Target, a VRR-NUC domain-containing protein from Alphaproteobacteria: MAEGDLMRRLQKLASSLGARLFRQQVGMAWVGKVERGPGHFRLAAGDVVIRNARPFHAGFEGMSDLGGWVPVEITHDMIGSTVAVYAQVEVKENGRPTKEQTAWVDAVNNAGGRAGVARNEADLNQILWR

Starting design, a 75-residue minibinder with three helices: SAFEEVRKALKEKAEKYKDEKLLFSYLLSAISVLEKVIEAYKKSGELDPKLEEGIAGLFMKQALQPVEYVEKQKQ

Predicted structure:
């Protein structure tokens, strides 16, 4: 599928320039008390158990395809600082973004993140490095 | 609320990684964006409990990916 190839190309470009974009999928997120160590669940080193976990349904109509961060150098008054800024990229080979997708992109941009619709690498550059 | 629970969890994670400049700034940016987008959707009258949970859940799920990335860069 051509959109899948475009997505991989955009992720590759982002990584080459110091950003990191991840595919965003509808799914579950869990909040709870983290426990470690051997026990009832036969945990290995590095494994955790989340007790009293509360599931959250992650995702919504209009959610962007890619999200992550873009490094932003602070250069107007301050030298040398780099911060990571929340980023959301809608990947669209053909057609127009939906009303919901446009609303999300606008909301993120207005909130101080960096968001936009990318049809190619040039679009991604404009979204992330303005 | 889902927003309040996720916001609290993200702040705790930010404190855990406050010495990791890139990850810390990402988490602070994410928290700020979450707060502002929730307020914006609320102000527009479009925020219902399902949408609130979906947005907040996205932010919570996103916190794990940057942590894993940074930890892999260390070795």
């Amino acid at each position: 599928m051509a959109e899948g190839d475009l997505m991989r190309r955009l992720q590759k470009l982002a990584s080459s320039l110091g950003a990191r974009l991840f595919r965003q999928q509808v799914g579950m997120a869990w909040v709870g008390k983290v426990e470690r160590g051997p026990g009832h669940f036969r945990l290995a080193a590095g494994d955790v158990v989340i007790r009293n976990a509360r599931p959250f349904h992650a995702g919504f109509e209009g959610m962007s395809d890619l999200g992550g961060w873009v490094p932003v150098e602070i250069t107007h008054d301050m030298i040398g600082s780099t911060v990571a800024v929340y980023a959301q990229v809608e990947v669209k080979e053909n057609g127009r973004p939906t009303k919901e997708q446009t609303a999300w992109v606008d909301a993120v941009n207005n909130a101080g993140g960096r968001a936009g619709v990318a049809r190619n690498e040039a679009d991604l550059n404009q979204i992330l490095w303005r | 609320s889902a927003f309040e629970e996720v916001r609290k969890a993200l702040k705790e994670k930010a404190e855990k990684y406050k010495d990791e400049k890139l990850l810390f700034s990402y988490l602070l940016s994410a928290i700020s964006v979450l707060e502002k987008v929730i307020e914006a959707y609320k102000k527009s009258g479009e925020l219902d409990p399902k949408l609130e949970e979906g947005i907040a859940g996205l932010f919570m799920k996103q916190a794990l990916q940057p942590v894993e990335y940074v930890e892999k860069q260390k070795q």

The site is a broad surface formed largely by the target's strands and loops, with many aromatic side chains. Binder helix 1 lies against target R54 and F56, and helix 2 runs from target W69 past Y86 to W104. Helix 3 crosses target F60, Q24 and F22. All structures and binding outcomes described here come from computation, not from experiment. Mutations are always in the binder, and the starting sequence is the first working design.

The first mutant is Y26F/L58I/F59I. Y26 in helix 2 rests on target W69 and Y86, while in helix 3 L58 meets target Q24, F60 and M63, and F59 meets target Y86 and W104. The mutant ranks lower than the working design. It has no reliable docked position, so contacts cannot explain the drop, although isoleucine branches close to the backbone and may fit these helical sites poorly.

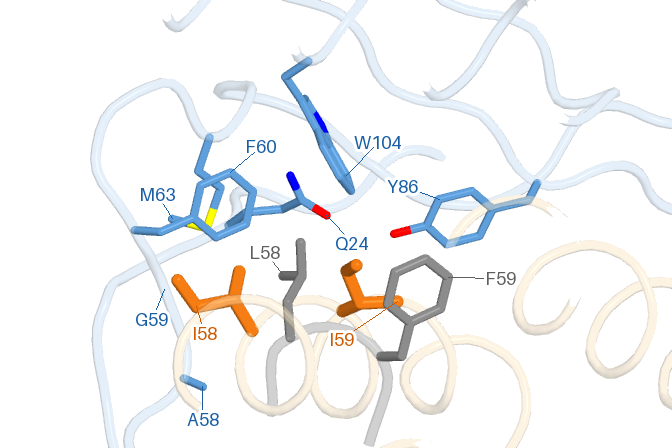
L58I and F59I overlaid on the earlier pose near target F60, M63, Y86 and W104, with old side chains gray, new ones orange and target residues blue. Each close-up shows one of several predicted models, with close polar atoms joined by dashes; only those that persist from model to model count as bonds in the text.

L22I/Y26F/V33F changes three helix 2 residues: L22 touches target W69, Y26 touches target W69 and Y86, and V33 sits against target Y86 and A111. Computed binding goes down sharply, and the binder's placement is uncertain. A phenyl ring may be too large for position 33, though the other mutations could also contribute.

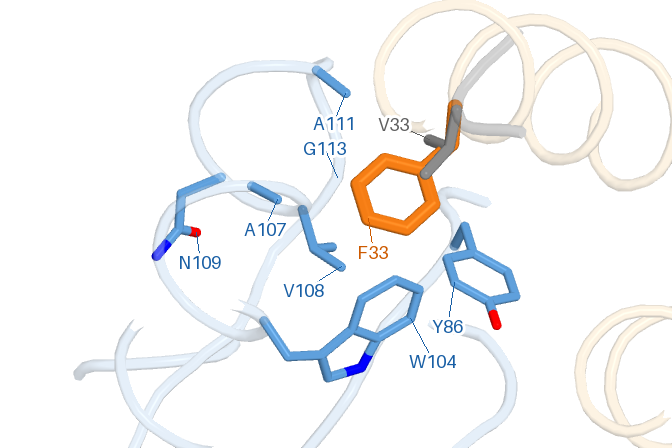
V33F overlaid on the earlier pose, beside target Y86, V108 and A111.

In E5T/Y41Q/L58F, the residues replaced are E5, which forms a salt bridge with target R54, Y41, which lies on target W104, and L58, next to target F60. This mutant scores far below the working design. No clear binding mode emerges, perhaps because a charge pair and an aromatic contact are removed together.

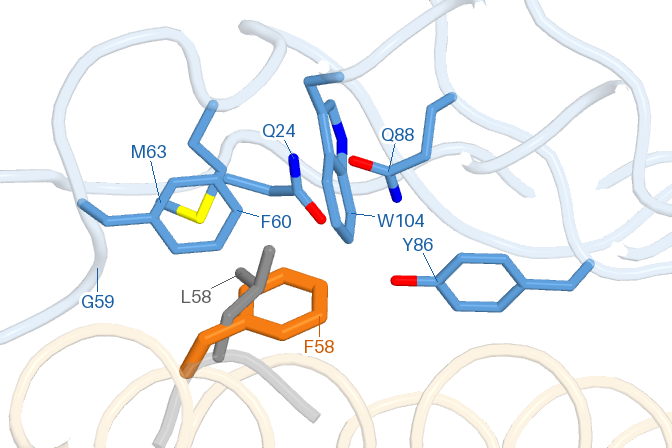
L58F among target Q24, F60, M63 and W104.

E5H/V33P/E53D alters the same salt bridge, the valine beside target Y86, and E53, which touches target F56 and hydrogen-bonds to the backbone of target H57. The combination is computed to be strongly unfavorable and yields no dependable complex. Proline is a plausible cause, since it lacks the amide hydrogen needed in the middle of a helix.

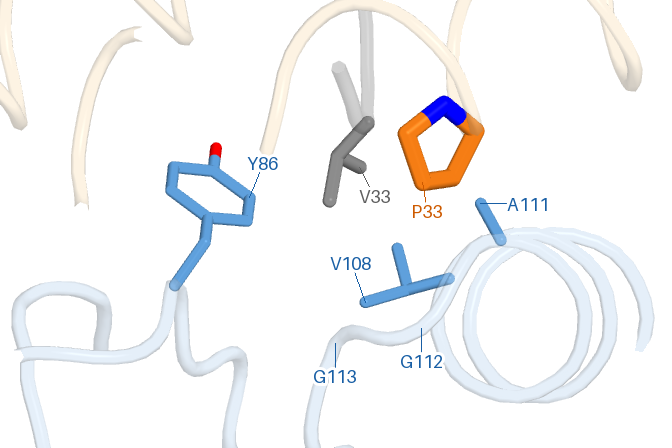
V33P superimposed on the earlier pose, near target Y86, V108 and A111.

Next is L22R/F59G/Y69E. L22 contacts target W69, F59 contacts target Y86 and W104, and Y69 lies against target F22 and W69 while hydrogen-bonding to target R20. The mutant ranks far lower and cannot be placed with confidence. Charged groups probably suit the aromatic patch around target W69 poorly, and glycine may loosen helix 3.

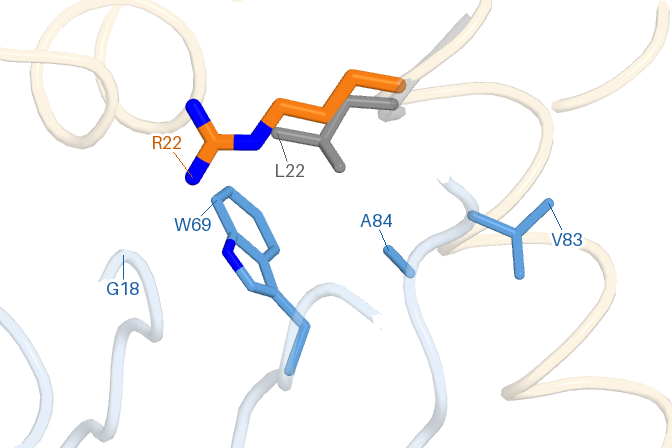
L22R overlaid on the earlier pose, with target W69, V83 and A84.

L22Y/Y26L/Y69Q replaces three residues that all touch target W69. Computed binding falls steeply, leaving no trustworthy pose. No charge is added this time, which suggests that side-chain shape also matters around this tryptophan.

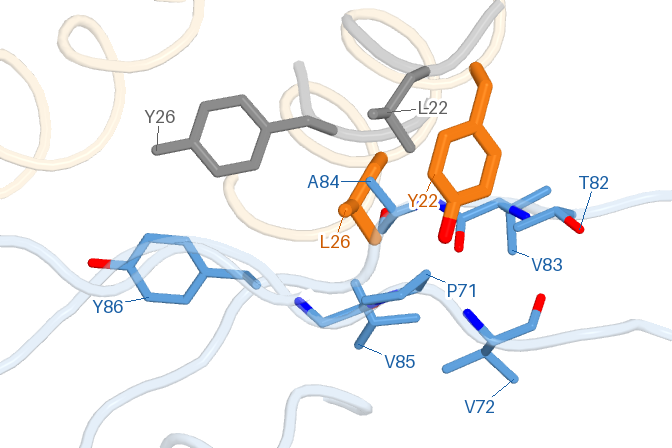
L22Y and Y26L set onto the earlier pose, near target P71, V83, A84 and Y86.

L10M/M60I/K61Q changes L10 in helix 1, which has no steady target contact, and two helix 3 residues, M60 on target V31 and K61 on target A58. It scores far above the working design and takes its place. I60 now reaches target A29, W30, V31 and F56, while Q61 lies against target Q24 and Q25 and hydrogen-bonds to the latter's backbone. Fuller hydrophobic packing beside a new polar anchor probably explains the gain, but no mutation is tested alone. Elsewhere, binder L34 gains contact with target Y86 as Y26 and F59 lose it.

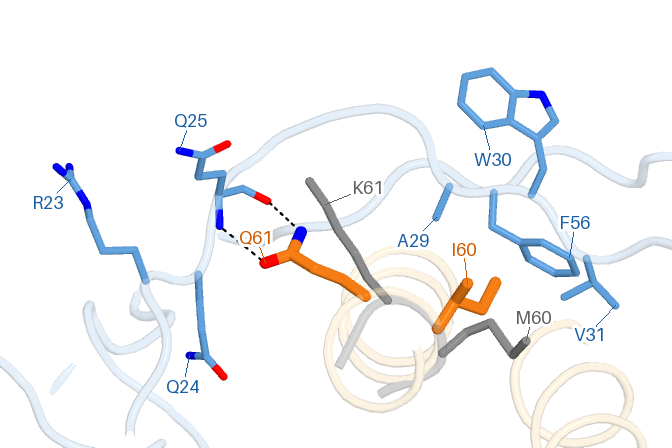
K61Q and M60I with target Q24, Q25, A29, W30, V31 and F56.

L34T/I60V/P66I alters L34 on target Y86, the newly placed I60, and P66 on target F22 and W69. Computed binding is about level, so the mutations are not kept. T34 loses steady contact and V60 retains only target A29 and V31, whereas I66 adds target G68. These losses and gains may cancel.

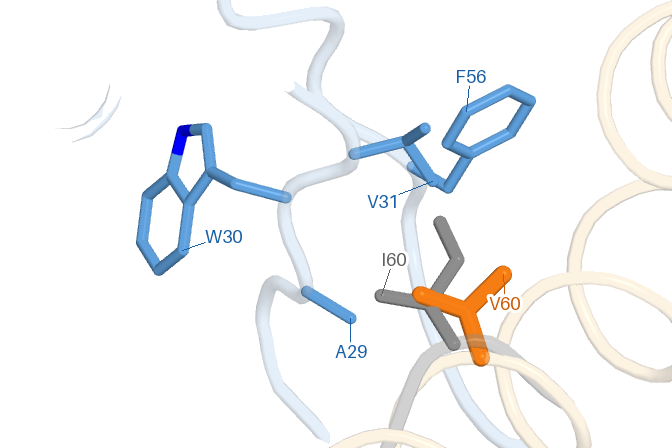
I60V beside target A29, W30, V31 and F56.

In A30R/V33A/P66I, the old A30 and V33 both touch target Y86, V33 also meets target V108 and A111, and P66 lies on target F22 and W69. The mutant ranks far lower, with its position on the target unresolved. Since P66I appears harmless in the previous combination, suspicion falls on helix 2, where arginine may crowd target Y86 and alanine may leave a gap.

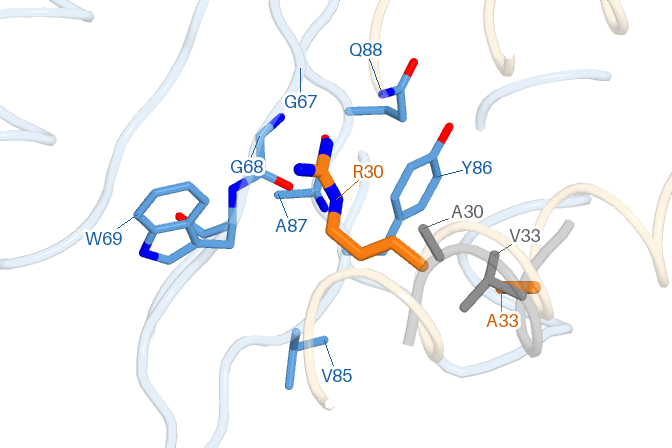
V33A and A30R overlaid on the earlier pose, near target W69, V85 and Y86.

Y26R/I60R/Q65M replaces Y26 on target G68 and W69, I60 in the patch around target V31, and Q65 on target F22. The set is computed to be highly unfavorable and gives no reliable pose. Both arginines would bring charge onto largely nonpolar surfaces, where shedding water is likely to be costly.

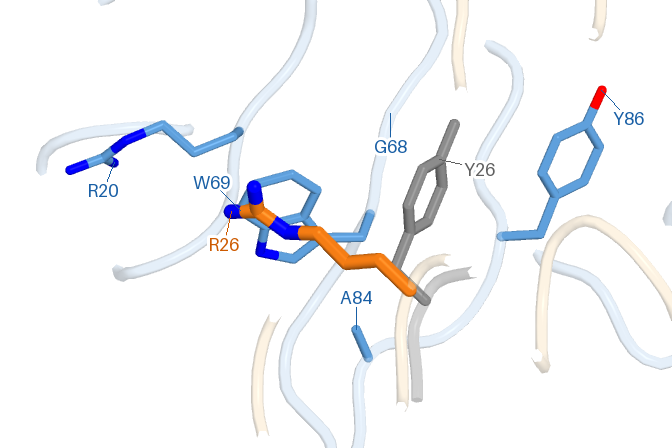
Y26R superimposed on the earlier pose, with target R20, G68, W69 and Y86.

K16E/P66G/Q75S involves only one residue in steady contact, P66 on target F22 and W69. K16 is in helix 1 and Q75 ends the chain. Computed binding goes up, and this becomes the working design. G66 only grazes the two rings and neither E16 nor S75 makes steady contact, so the contacts do not explain the gain. Removing proline may relax helix 3, or glutamate may suit the nearby target R36 better than lysine does.

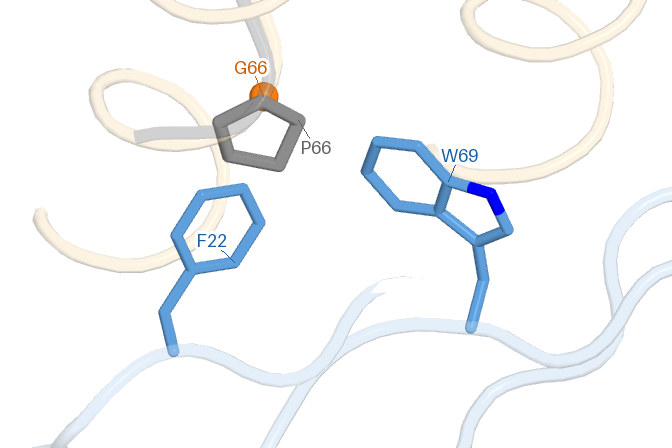
P66G next to target F22 and W69.

K13I/V33T/E68I changes V33, which touches target Y86, V108 and A111, along with K13 in helix 1 and E68 in helix 3, neither in steady contact. The mutant ranks higher and is carried forward as the working design. I13 meets target V34, T33 keeps only target Y86, and I68 brushes target G46 and V48. Binder Y17 also settles against target V34 and R36, and E16 gains a backbone hydrogen bond with that arginine. The added helix 1 contacts may outweigh the hydrogen bonds that Q62 loses to target Q24 and Y86.

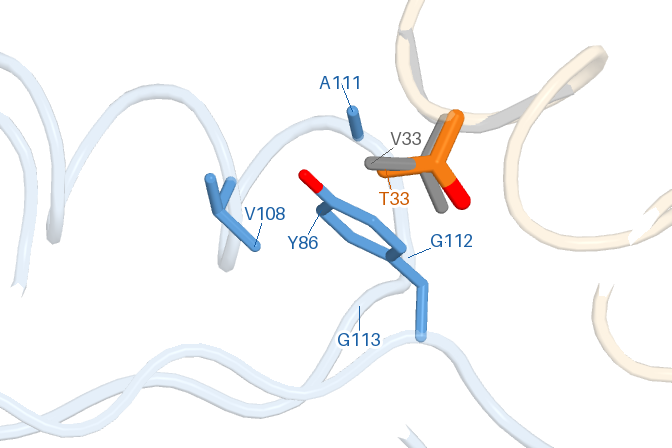
V33T beside target Y86, V108 and A111.

S25W/Q61S/V67Y replaces two residues that hydrogen-bond to the target backbone, S25 at target A84 and Q61 at target Q25, plus V67, which touches target V48. It scores far below the working design. W25 still lies on target V83 and A84 but makes no hydrogen bond, S61 only skims target A29, and Y67 finds no steady partner. Losing both polar anchors is a likely cause, and helix 1 also gives up its contacts with target V34.

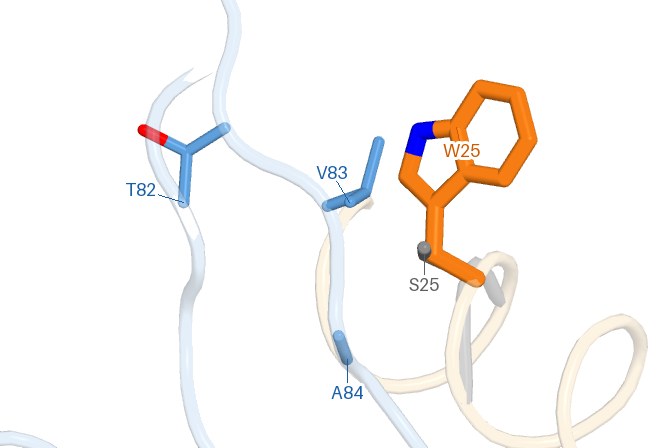
S25W against target T82, V83 and A84.

A30M/L58F/I60N changes A30 on target Y86, L58 on target Q24, F60 and M63, and I60 on target A29, V31 and F56. The result is computed to be unfavorable. M30 stays on target Y86, and F58 reaches further, to target Q88 and W104. N60 hydrogen-bonds to the backbone of target W30 but loses target A29 and F56. The new contacts may not repay the loss of hydrophobic packing at position 60.

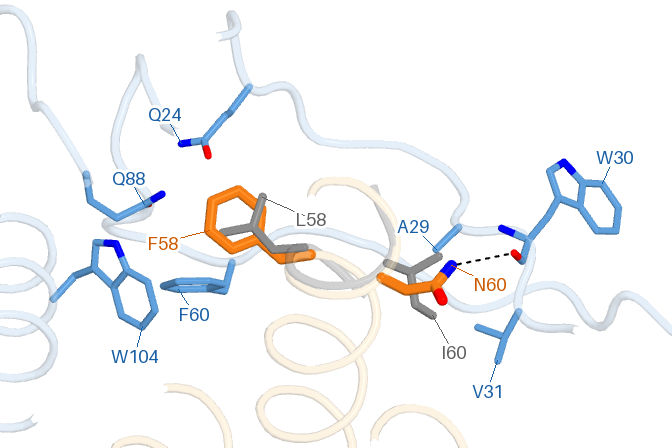
L58F and I60N among target W30, V31, F60, Q88 and W104.

In Y17M/L22K/E53I, the old Y17 lies on target V34 and R36, L22 touches target A84, and E53 hydrogen-bonds to the backbone of target H57. Computed binding drops a long way, and no convincing pose remains. Isoleucine cannot form a side-chain hydrogen bond and lysine puts charge at a nonpolar contact, so either could contribute.

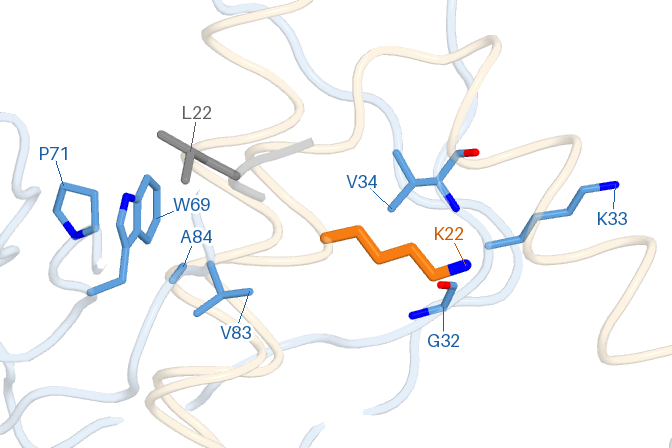
L22K overlaid on the earlier pose, near target V34, W69, V83 and A84.

S25T/T33V/L64Q alters S25 at target V83 and A84, T33 on target Y86, and L64 on target I50. It ranks far lower than the working design. T25 keeps the backbone hydrogen bond, V33 regains target A111, and Q64 stays on target I50 while bonding to the backbone of target W30. These local contacts do not account for so large a fall. The binder may shift as a whole, since Y17, L34 and V37 lose target V34, Y86 and V108, respectively.

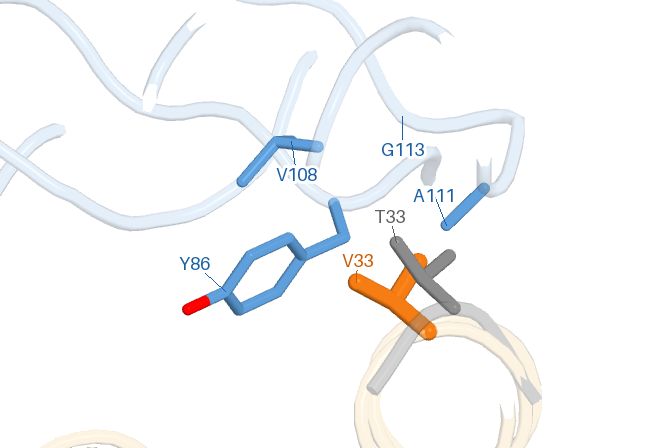
T33V with target Y86, V108 and A111.

The best design carries L10M/K13I/K16E/V33T/M60I/K61Q/P66G/E68I/Q75S and ranks far above the start in predicted binding: SAFEEVRKAMKEIAEEYKDEKLLFSYLLSAISTLEKVIEAYKKSGELDPKLEEGIAGLFIQQALQGVIYVEKQKS

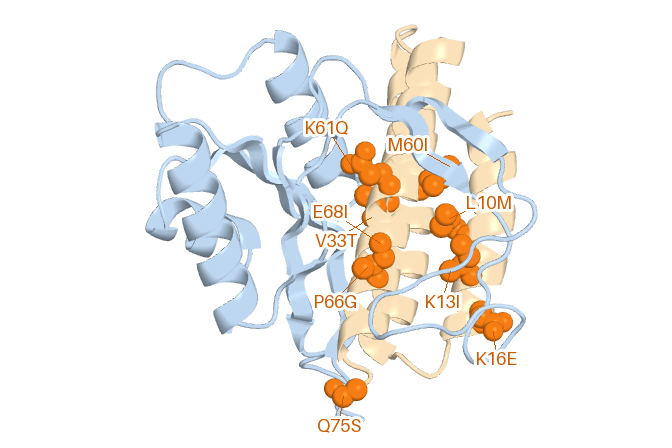
The final complex, with the target pale blue, the binder pale orange and side chains that differ from the start as orange spheres.

The predictions favor a binder that covers the target's nonpolar patches and hydrogen-bonds to the exposed backbone between them, although single-position preferences are inferred from grouped mutations. On helix 3, they favor a branched hydrophobic residue at 60 against target A29, V31 and F56, together with glutamine at 61 to reach the backbone of target Q25. Binder L58 covers target F60, Y26 and Y69 cover target W69, and V37 and Y41 cover target W104. Compact side chains at 30 and 33 suit target Y86, while S25, S29 and E53 supply further bonds to the target backbone.

At the edge, the favored design has isoleucine at 13 and tyrosine at 17 on target V34, with acidic residues near target R36 and R54. Position 66 appears tolerant, accepting glycine or isoleucine. The predictions argue against positive charge at 22, 26 or 30, polar or charged residues at 60, proline or a large ring at 33, and replacing the tyrosines at 26 and 69. Even conservative swaps, or ones that add contacts, can accompany lower computed binding.